The target is serine acetyltransferase from Bacillota, an enzyme of cysteine biosynthesis. The site is a patch of loops, and the binder is a nanobody.

Target sequence, possibly one domain of the enzyme: MKKGVTIYHHGSIIINGDARIGQNCTLHGMNCIGNNGKSFAAPIIGDNVDIGVGAKIIGAVRVGNNVKIGANAVVFKDVPSNCTVVGNPMRIIQH

Starting nanobody: QVQLQESGGGTVQPGGSLKLSCSAAPEFIRRLEKMGWFRQAPGQEREFVAGINLESGNIYYADSVKGRFTISRDNAMNAVYLQMNSVKAEDTAVYYCAAMKKITDRSDRPEIDYWGQGTQVTVSS

This is the structural model for those sequences.
Amino acid sequence: MKKGVTIYHHGSIIINGDARIGQNCTLHGMNCIGNNGKSFAAPIIGDNVDIGVGAKIIGAVRVGNNVKIGANAVVFKDVPSNCTVVGNPMRIIQH
Amino acid sequence: QVQLQESGGGTVQPGGSLKLSCSAAPEFIRRLEKMGWFRQAPGQEREFVAGINLESGNIYYADSVKGRFTISRDNAMNAVYLQMNSVKAEDTAVYYCAAMKKITDRSDRPEIDYWGQGTQVTVSS
Repeated sequence: MKKGVTIYHHGSIIINGDARIGQNCTLHGMNCIGNNGKSFAAPIIGDNVDIGVGAKIIGAVRVGNNVKIGANAVVFKDVPSNCTVVGNPMRIIQH
Repeated sequence: QVQLQESGGGTVQPGGSLKLSCSAAPEFIRRLEKMGWFRQAPGQEREFVAGINLESGNIYYADSVKGRFTISRDNAMNAVYLQMNSVKAEDTAVYYCAAMKKITDRSDRPEIDYWGQGTQVTVSS
């Protein structure tokens, strides 16, 4: 993990060793960041990403910078920078 | 320039074994983070089989091949191998070597960057 990652422990946090997480990211707990068993590629997460409690980021996806991932959201597609992601299935709200 | 070279395909009986090899030039492999195998049967989408992280040694398998297939590497030979044991009819496919370049920029997308030409594996009763 990069400098400035903050973890709030509201349950388990599971991060695949191959995943990459940028600076100033926040993980609120009950998170899973990993591959989906359908590729050997793992998530790449940019800077200043706020990962809500219970959110999952799964598979060969790129999450951009300055992204807010809502509680219990399931991210399985690329997310552009400066967006909010909510829900399962995920929905992207661009700013 | 030669990138990924598969070998070892062929015909094998159900329950038998076959070993696939994927090799590349040393200078090319040094630019890679992960290598592995995908396969595609006629009329099917290409599917993941196995992968290895060349830096960490982490190994990944599809559920359908766990316990039957083993991925390994040989640094001296600049090769990655797929040992296929206890093969089944559903393992019949073209097997592709695949590779992912090292991620040097956080704007990089996690994707398979290189594919081999494929080698046929046929499991015949």

Numbering is sequential along each chain. At the site, the target offers charged Asp18, Arg20 and Asp78, aromatic Phe40, and a nonpolar patch around Ile44, Ala60 and Val61. All structures and binding effects here are computed, not measured. Each variant mutates the parent, the best nanobody so far.

Binder Asn53 hydrogen-bonds to target Asp18, Asp108 grazes target Ile44 and Arg62, and Arg109 bonds to target Asp78 and the Ala60 backbone. Is combining Asn53Ser, Asp108Ala and Arg109Leu harmful or helpful? Very harmful, by prediction. No reliable pose emerges. Losing the arginine's salt bridge may matter, but the three effects cannot be separated.

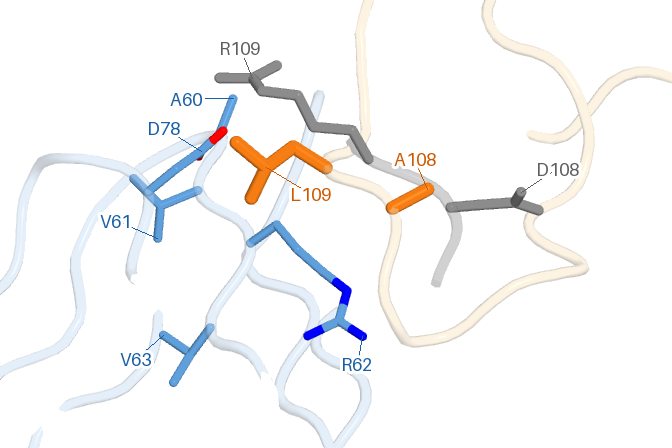
Arg109Leu and Asp108Ala are overlaid on the parent's pose, with old side chains gray, new ones orange, and target residues, including Ala60, Arg62 and Asp78, blue. Each close-up shows one of several predicted models, with close polar atoms joined by dashes; the text follows the consensus of the predictions, so the two can differ.

Binder Glu33 forms a salt bridge with target Arg20, and Ile112 rests against target Phe40. If we introduce Glu33Trp and Ile112Leu, should we expect improvement? No, expect a steep decline. The variant cannot be placed with confidence. Tryptophan cannot supply the negative charge, and leucine may fit the ring differently.

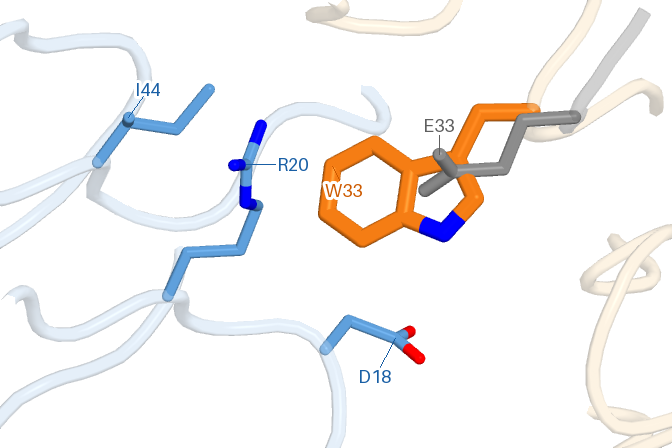
Glu33Trp is shown with target Asp18, Arg20 and Ile44.

Binder Met35 just reaches target Phe40, while Pro110 nestles against target Ile44, Ala60, Val61 and Arg62. Do Met35Val and Pro110Leu raise binding? They don't; they are predicted to lower it. The pose is uncertain, but proline's compact, rigid ring may suit this patch better than a larger nonpolar group.

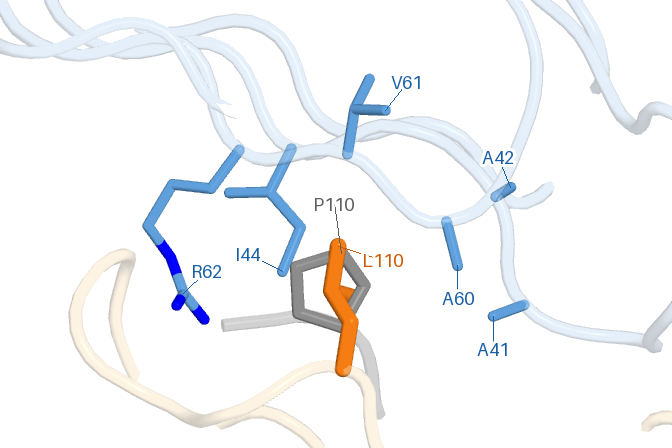
Pro110Leu is shown with target Ile44, Ala60, Val61 and Arg62.

Binder Tyr60 hydrogen-bonds to target Asp18 and lies against target Asn35 and Phe40, while binder Asp108 is peripheral. Are Tyr60His and Asp108Phe positive, negative or null for predicted affinity? Null, most likely, so the parent stays. The histidine only brushes target Asn16 and Asp18, the phenylalanine stays peripheral, and binder Ile103 loses its packing against target Arg20. The contacts do not explain why these losses cost so little.

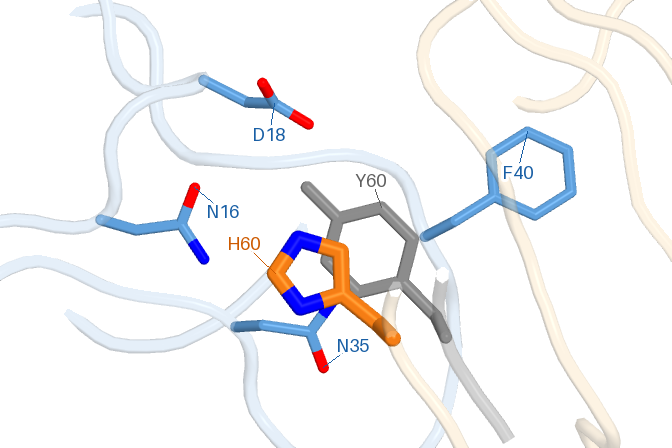
Tyr60His is shown with target Asn16, Asp18, Asn35 and Phe40.

Binder Arg106 touches target Gly22, pairs with target Asp47 and hydrogen-bonds through its backbone to target Arg62, which binder Asp108 grazes. Do Arg106Gly and Asp108Phe sacrifice binding strength? Yes, a great deal of predicted strength is lost, and no dependable pose remains. Since Asp108Phe is tolerated alongside Tyr60His, suspicion falls on glycine, which removes a side chain and may loosen the CDR3 loop.

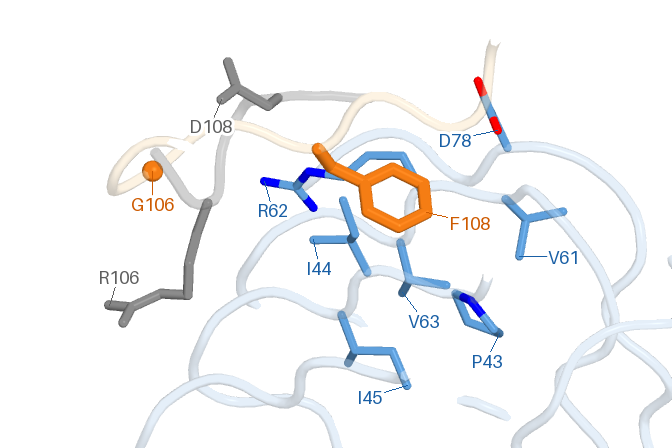
Arg106Gly and Asp108Phe are overlaid on the parent's pose near target Ile44, Arg62 and Asp78.

Binder Lys34 forms a salt bridge with target Asp18, lies against target Phe40 and hydrogen-bonds to its backbone. Binder Gly36 skims the same phenylalanine. Would Lys34Tyr with Gly36Leu be worth keeping? No, predicted binding declines sharply. Without a trustworthy pose, lost charge and crowding by leucine are both plausible causes.

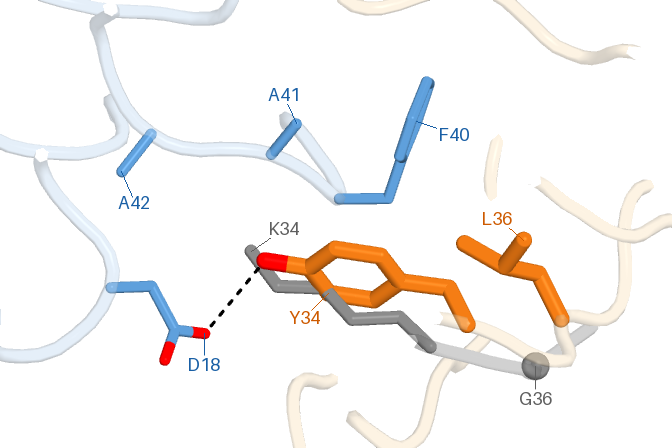
Lys34Tyr and Gly36Leu are shown with target Asp18 and Phe40.

Binder Met35 sits at the edge of target Phe40, and Pro110 covers the target's nonpolar patch. Is Met35Trp with Pro110Gly harmful or helpful? Very harmful, the prediction suggests. The binding geometry is unresolved. Glycine would give up proline's packing and rigidity, while tryptophan might strain the nanobody's fold.

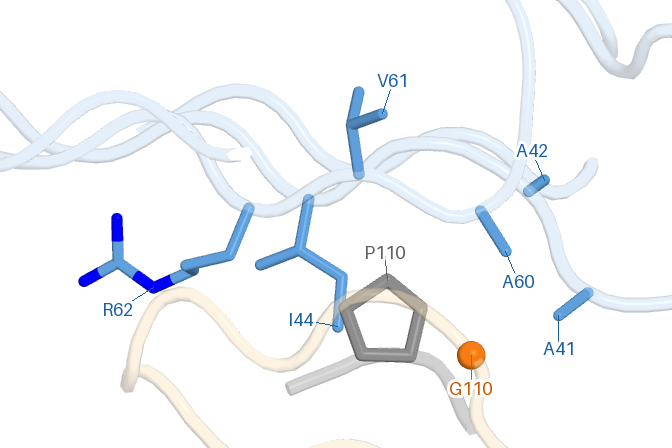
Pro110Gly is overlaid on the parent's pose beside target Ile44, Ala60 and Val61.

Binder Lys34 links target Asp18 and Phe40, while Glu111 hardly reaches target Ala41. With Lys34Trp and Glu111Thr, should we expect the binder to improve? Yes, improvement is expected, and this variant becomes the parent. Tryptophan loses the salt bridge but keeps the packing and backbone bond at target Phe40, which threonine lightly touches. Binder Ser56 and Asn58 gain contacts with target Asp18, perhaps compensating, though some CDR3 packing is lost. Neither mutation can be credited alone.

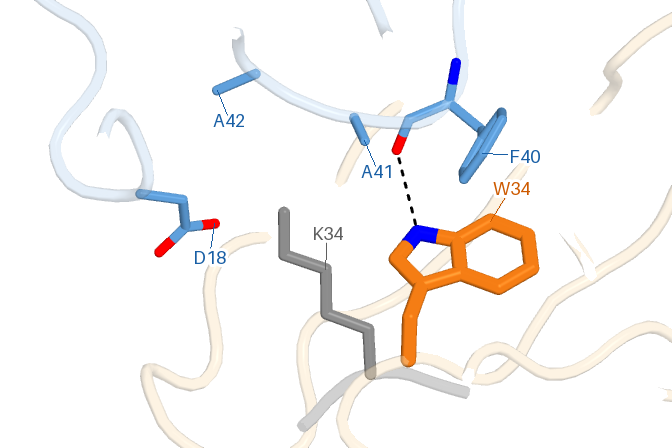
Lys34Trp is shown with target Asp18, Phe40 and Ala41.

Binder Glu33 pairs with target Arg20, and Tyr60 now hydrogen-bonds to target Asn16 and Asp18. Do Glu33Gln and Tyr60Phe raise binding? They don't; they lower predicted binding greatly. Glutamine keeps a hydrogen bond to target Arg20, and phenylalanine lies against target Asp18, Phe40 and Ala41. Shapes change little, so the missing charge, the missing hydroxyl or both probably account for the drop.

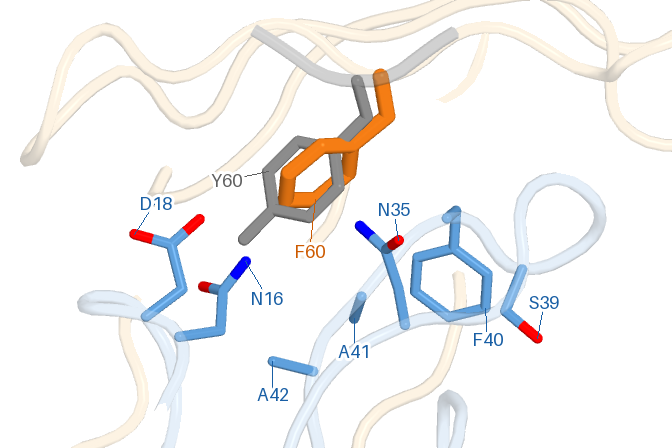
Tyr60Phe is shown with target Asn16, Asp18 and Phe40.

Binder Ser107 grazes target Arg62, and Pro110 contacts target Phe40, Ile44, Ala60 and Val61. How do Ser107Lys and Pro110Asp rate for predicted affinity? Strongly negative, most likely. No convincing pose results. Pressing a carboxylate against nonpolar residues is probably costly, and the lysine may be repelled by target Arg62.

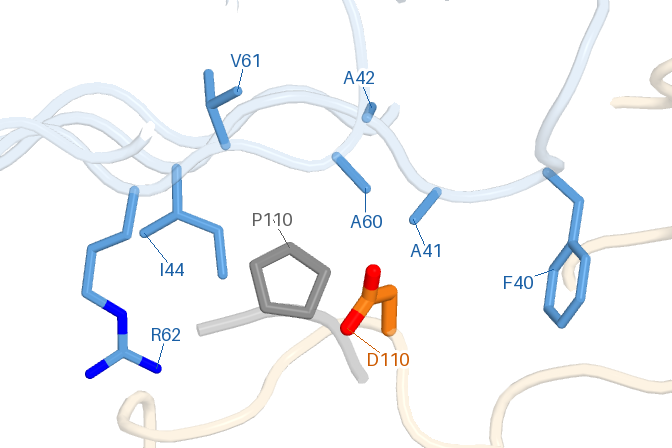
Pro110Asp is shown with target Phe40, Ile44, Ala60 and Val61.

Binder Ser56 hydrogen-bonds to target Asp18, and Pro110 occupies the target's nonpolar patch. Do Ser56Thr and Pro110Ser sacrifice binding strength? Yes, modelled strength falls. Threonine keeps the hydrogen bond and adds packing, but the new serine retains only target Phe40. Its retreat from target Ile44, Ala60 and Val61 is the likelier cause.

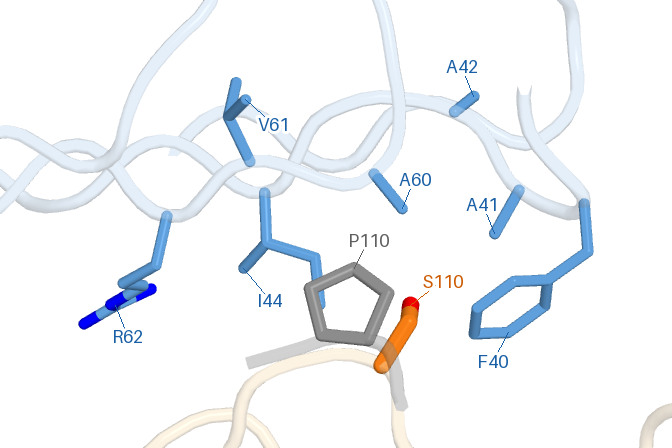
Pro110Ser is shown with target Phe40, Ile44, Ala60 and Val61.

Binder Trp34 holds target Phe40, Asn58 hydrogen-bonds to target Asp18, and Asp108 skims target Ile44 and Arg62. Would Trp34Lys, Asn58Arg and Asp108Leu be worth keeping? Yes, predicted binding improves, and this variant, still carrying Glu111Thr, becomes the parent. The restored lysine and the new arginine both form salt bridges with target Asp18, and the arginine also meets target Gly17. Leucine stays marginal. Two positive charges around one carboxylate plausibly help, although no mutation is isolated.

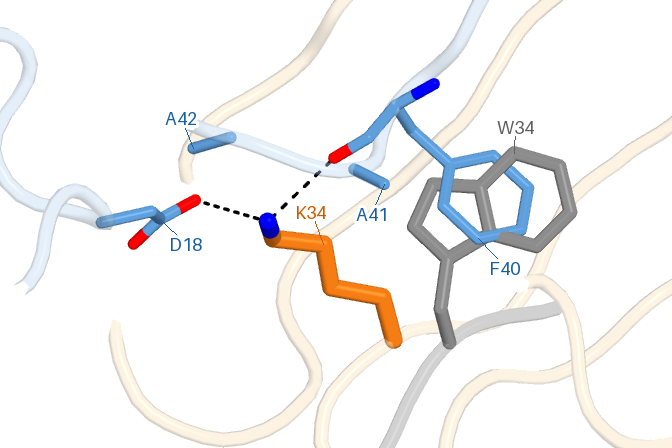
Trp34Lys is shown with target Asp18, Phe40 and Ala41.

Binder Lys34 again joins target Asp18 and Phe40, while Leu108 brushes target Ile44 and Arg62. Is Lys34Leu with Leu108Trp harmful or helpful? Severely harmful, as computed, with no reliable pose. Unlike lysine and tryptophan, leucine at 34 has no side-chain donor for the target Phe40 backbone. That may matter, as may the bulk at 108.

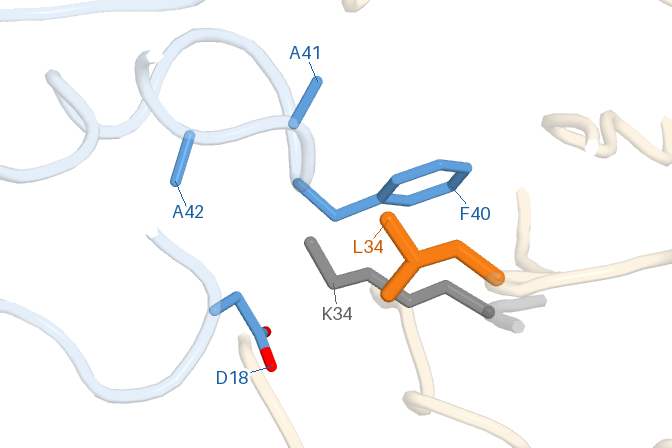
Lys34Leu is shown with target Asp18, Phe40 and Ala41.

Binder Tyr60 hydrogen-bonds to target Asn16 and Asp18 and leans on target Phe40, while Ser107 grazes target Arg62. If we introduce Tyr60Asp and Ser107Thr, should we expect improvement? No, expect a large decline. The aspartate hydrogen-bonds to target Asn35 but puts negative charge near target Asp18, while threonine makes only slight contact. Repulsion and lost ring packing are likely causes.

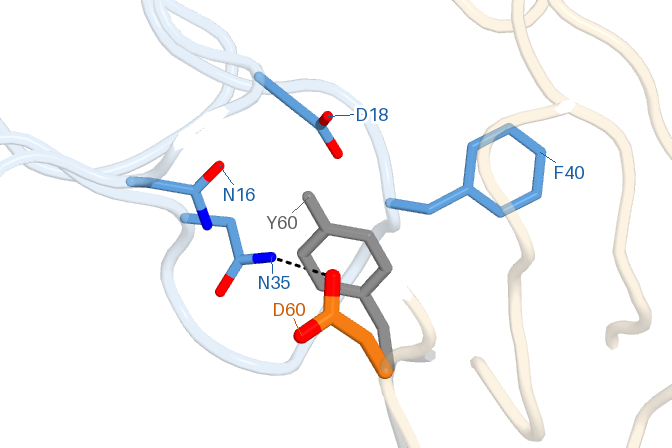
Tyr60Asp is shown with target Asn16, Asp18, Asn35 and Phe40.

Binder Arg58 engages target Gly17 and Asp18, whereas binder Ile59 has no steady contact and Leu108 is marginal. Do Arg58Asn, Ile59Leu and Leu108Glu raise binding? They don't; predicted binding drops. Asparagine replaces the salt bridge with a hydrogen bond, and the other two positions gain no contacts. This supports a role for positive charge at 58, though returning an acid to 108 could contribute.

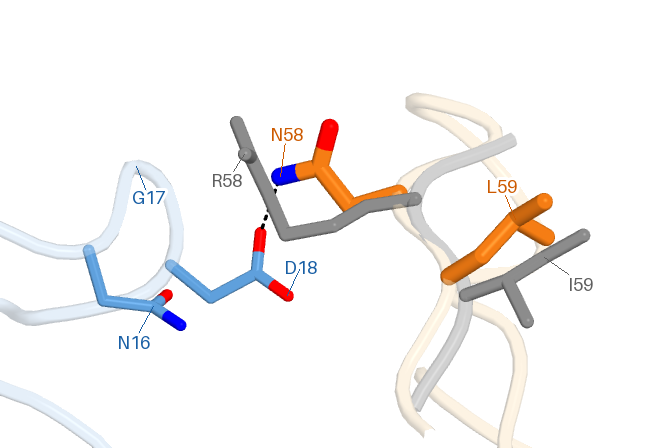
Arg58Asn and Ile59Leu are shown with target Asn16, Gly17 and Asp18.

Binder Met100 touches target Ala41, while Arg106 lies against target Arg20, Gly22 and Ile44 and pairs with target Asp47. Are Met100Gln and Arg106Leu positive, negative or null for predicted affinity? Positive, most likely, and both are kept. Glutamine still touches target Ala41. Leucine gives up the salt bridge but preserves packing against target Arg20 and Ile44 and the backbone bond to target Arg62, and binder Pro110 gains target Ala42. Taken with the glycine variant, this suggests that 106 needs packing more than charge, though either mutation could drive the gain.

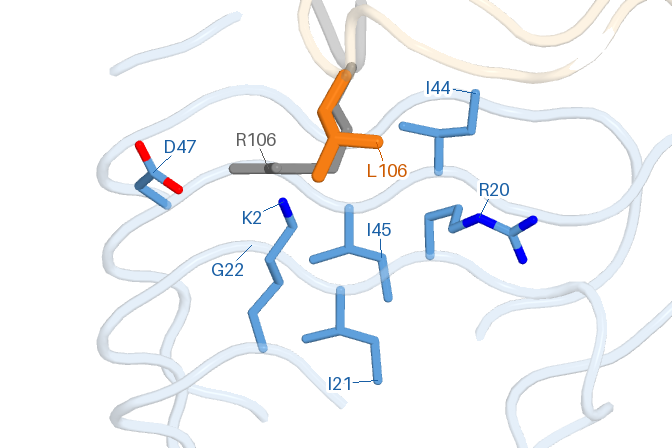
Arg106Leu is shown with target Arg20, Gly22, Ile44 and Asp47.

This variant is the best overall, with a confidently modelled interface and far better predicted binding than the start. It carries Asn58Arg, Met100Gln, Arg106Leu, Asp108Leu and Glu111Thr.

Final nanobody: QVQLQESGGGTVQPGGSLKLSCSAAPEFIRRLEKMGWFRQAPGQEREFVAGINLESGRIYYADSVKGRFTISRDNAMNAVYLQMNSVKAEDTAVYYCAAQKKITDLSLRPTIDYWGQGTQVTVSS

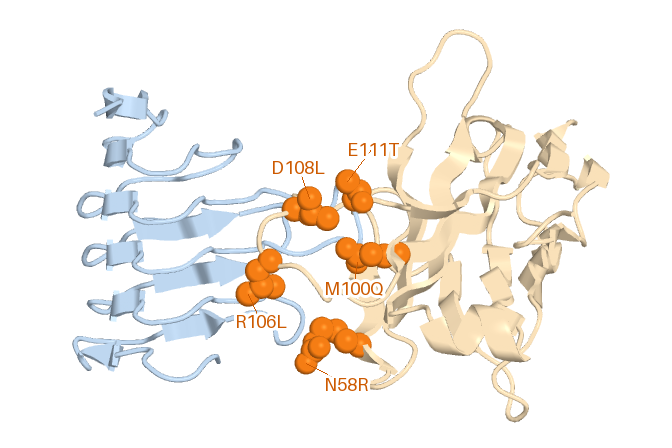
The final complex shows the target in pale blue and the binder in pale orange, with side chains that differ from the start as orange spheres.

The predictions favor a binder that surrounds target Asp18 with positive charges and hydrogen-bond donors, here Lys34, Arg58, Asn53 and Tyr60, and that offers Glu33 to target Arg20. Tryptophan can also serve at 34, where it preserves the bond to the target Phe40 backbone. That phenylalanine is best enclosed by aromatic and nonpolar side chains: binder Phe38, Phe48, Tyr60, Ala98 and Ile112. In CDR3, the favored design sets Pro110 on the target's nonpolar patch, Ile103 and Leu106 against target Arg20 and Ile44, and Arg109 opposite target Asp78. Binder position 108 makes little contact and appears more permissive.

Because the mutations come in groups, the warnings are inferences. The predictions disfavor replacing binder Pro110, removing the charge at 33 or 109, and placing an acid at 60, glycine at 106, or leucine or tyrosine at 34.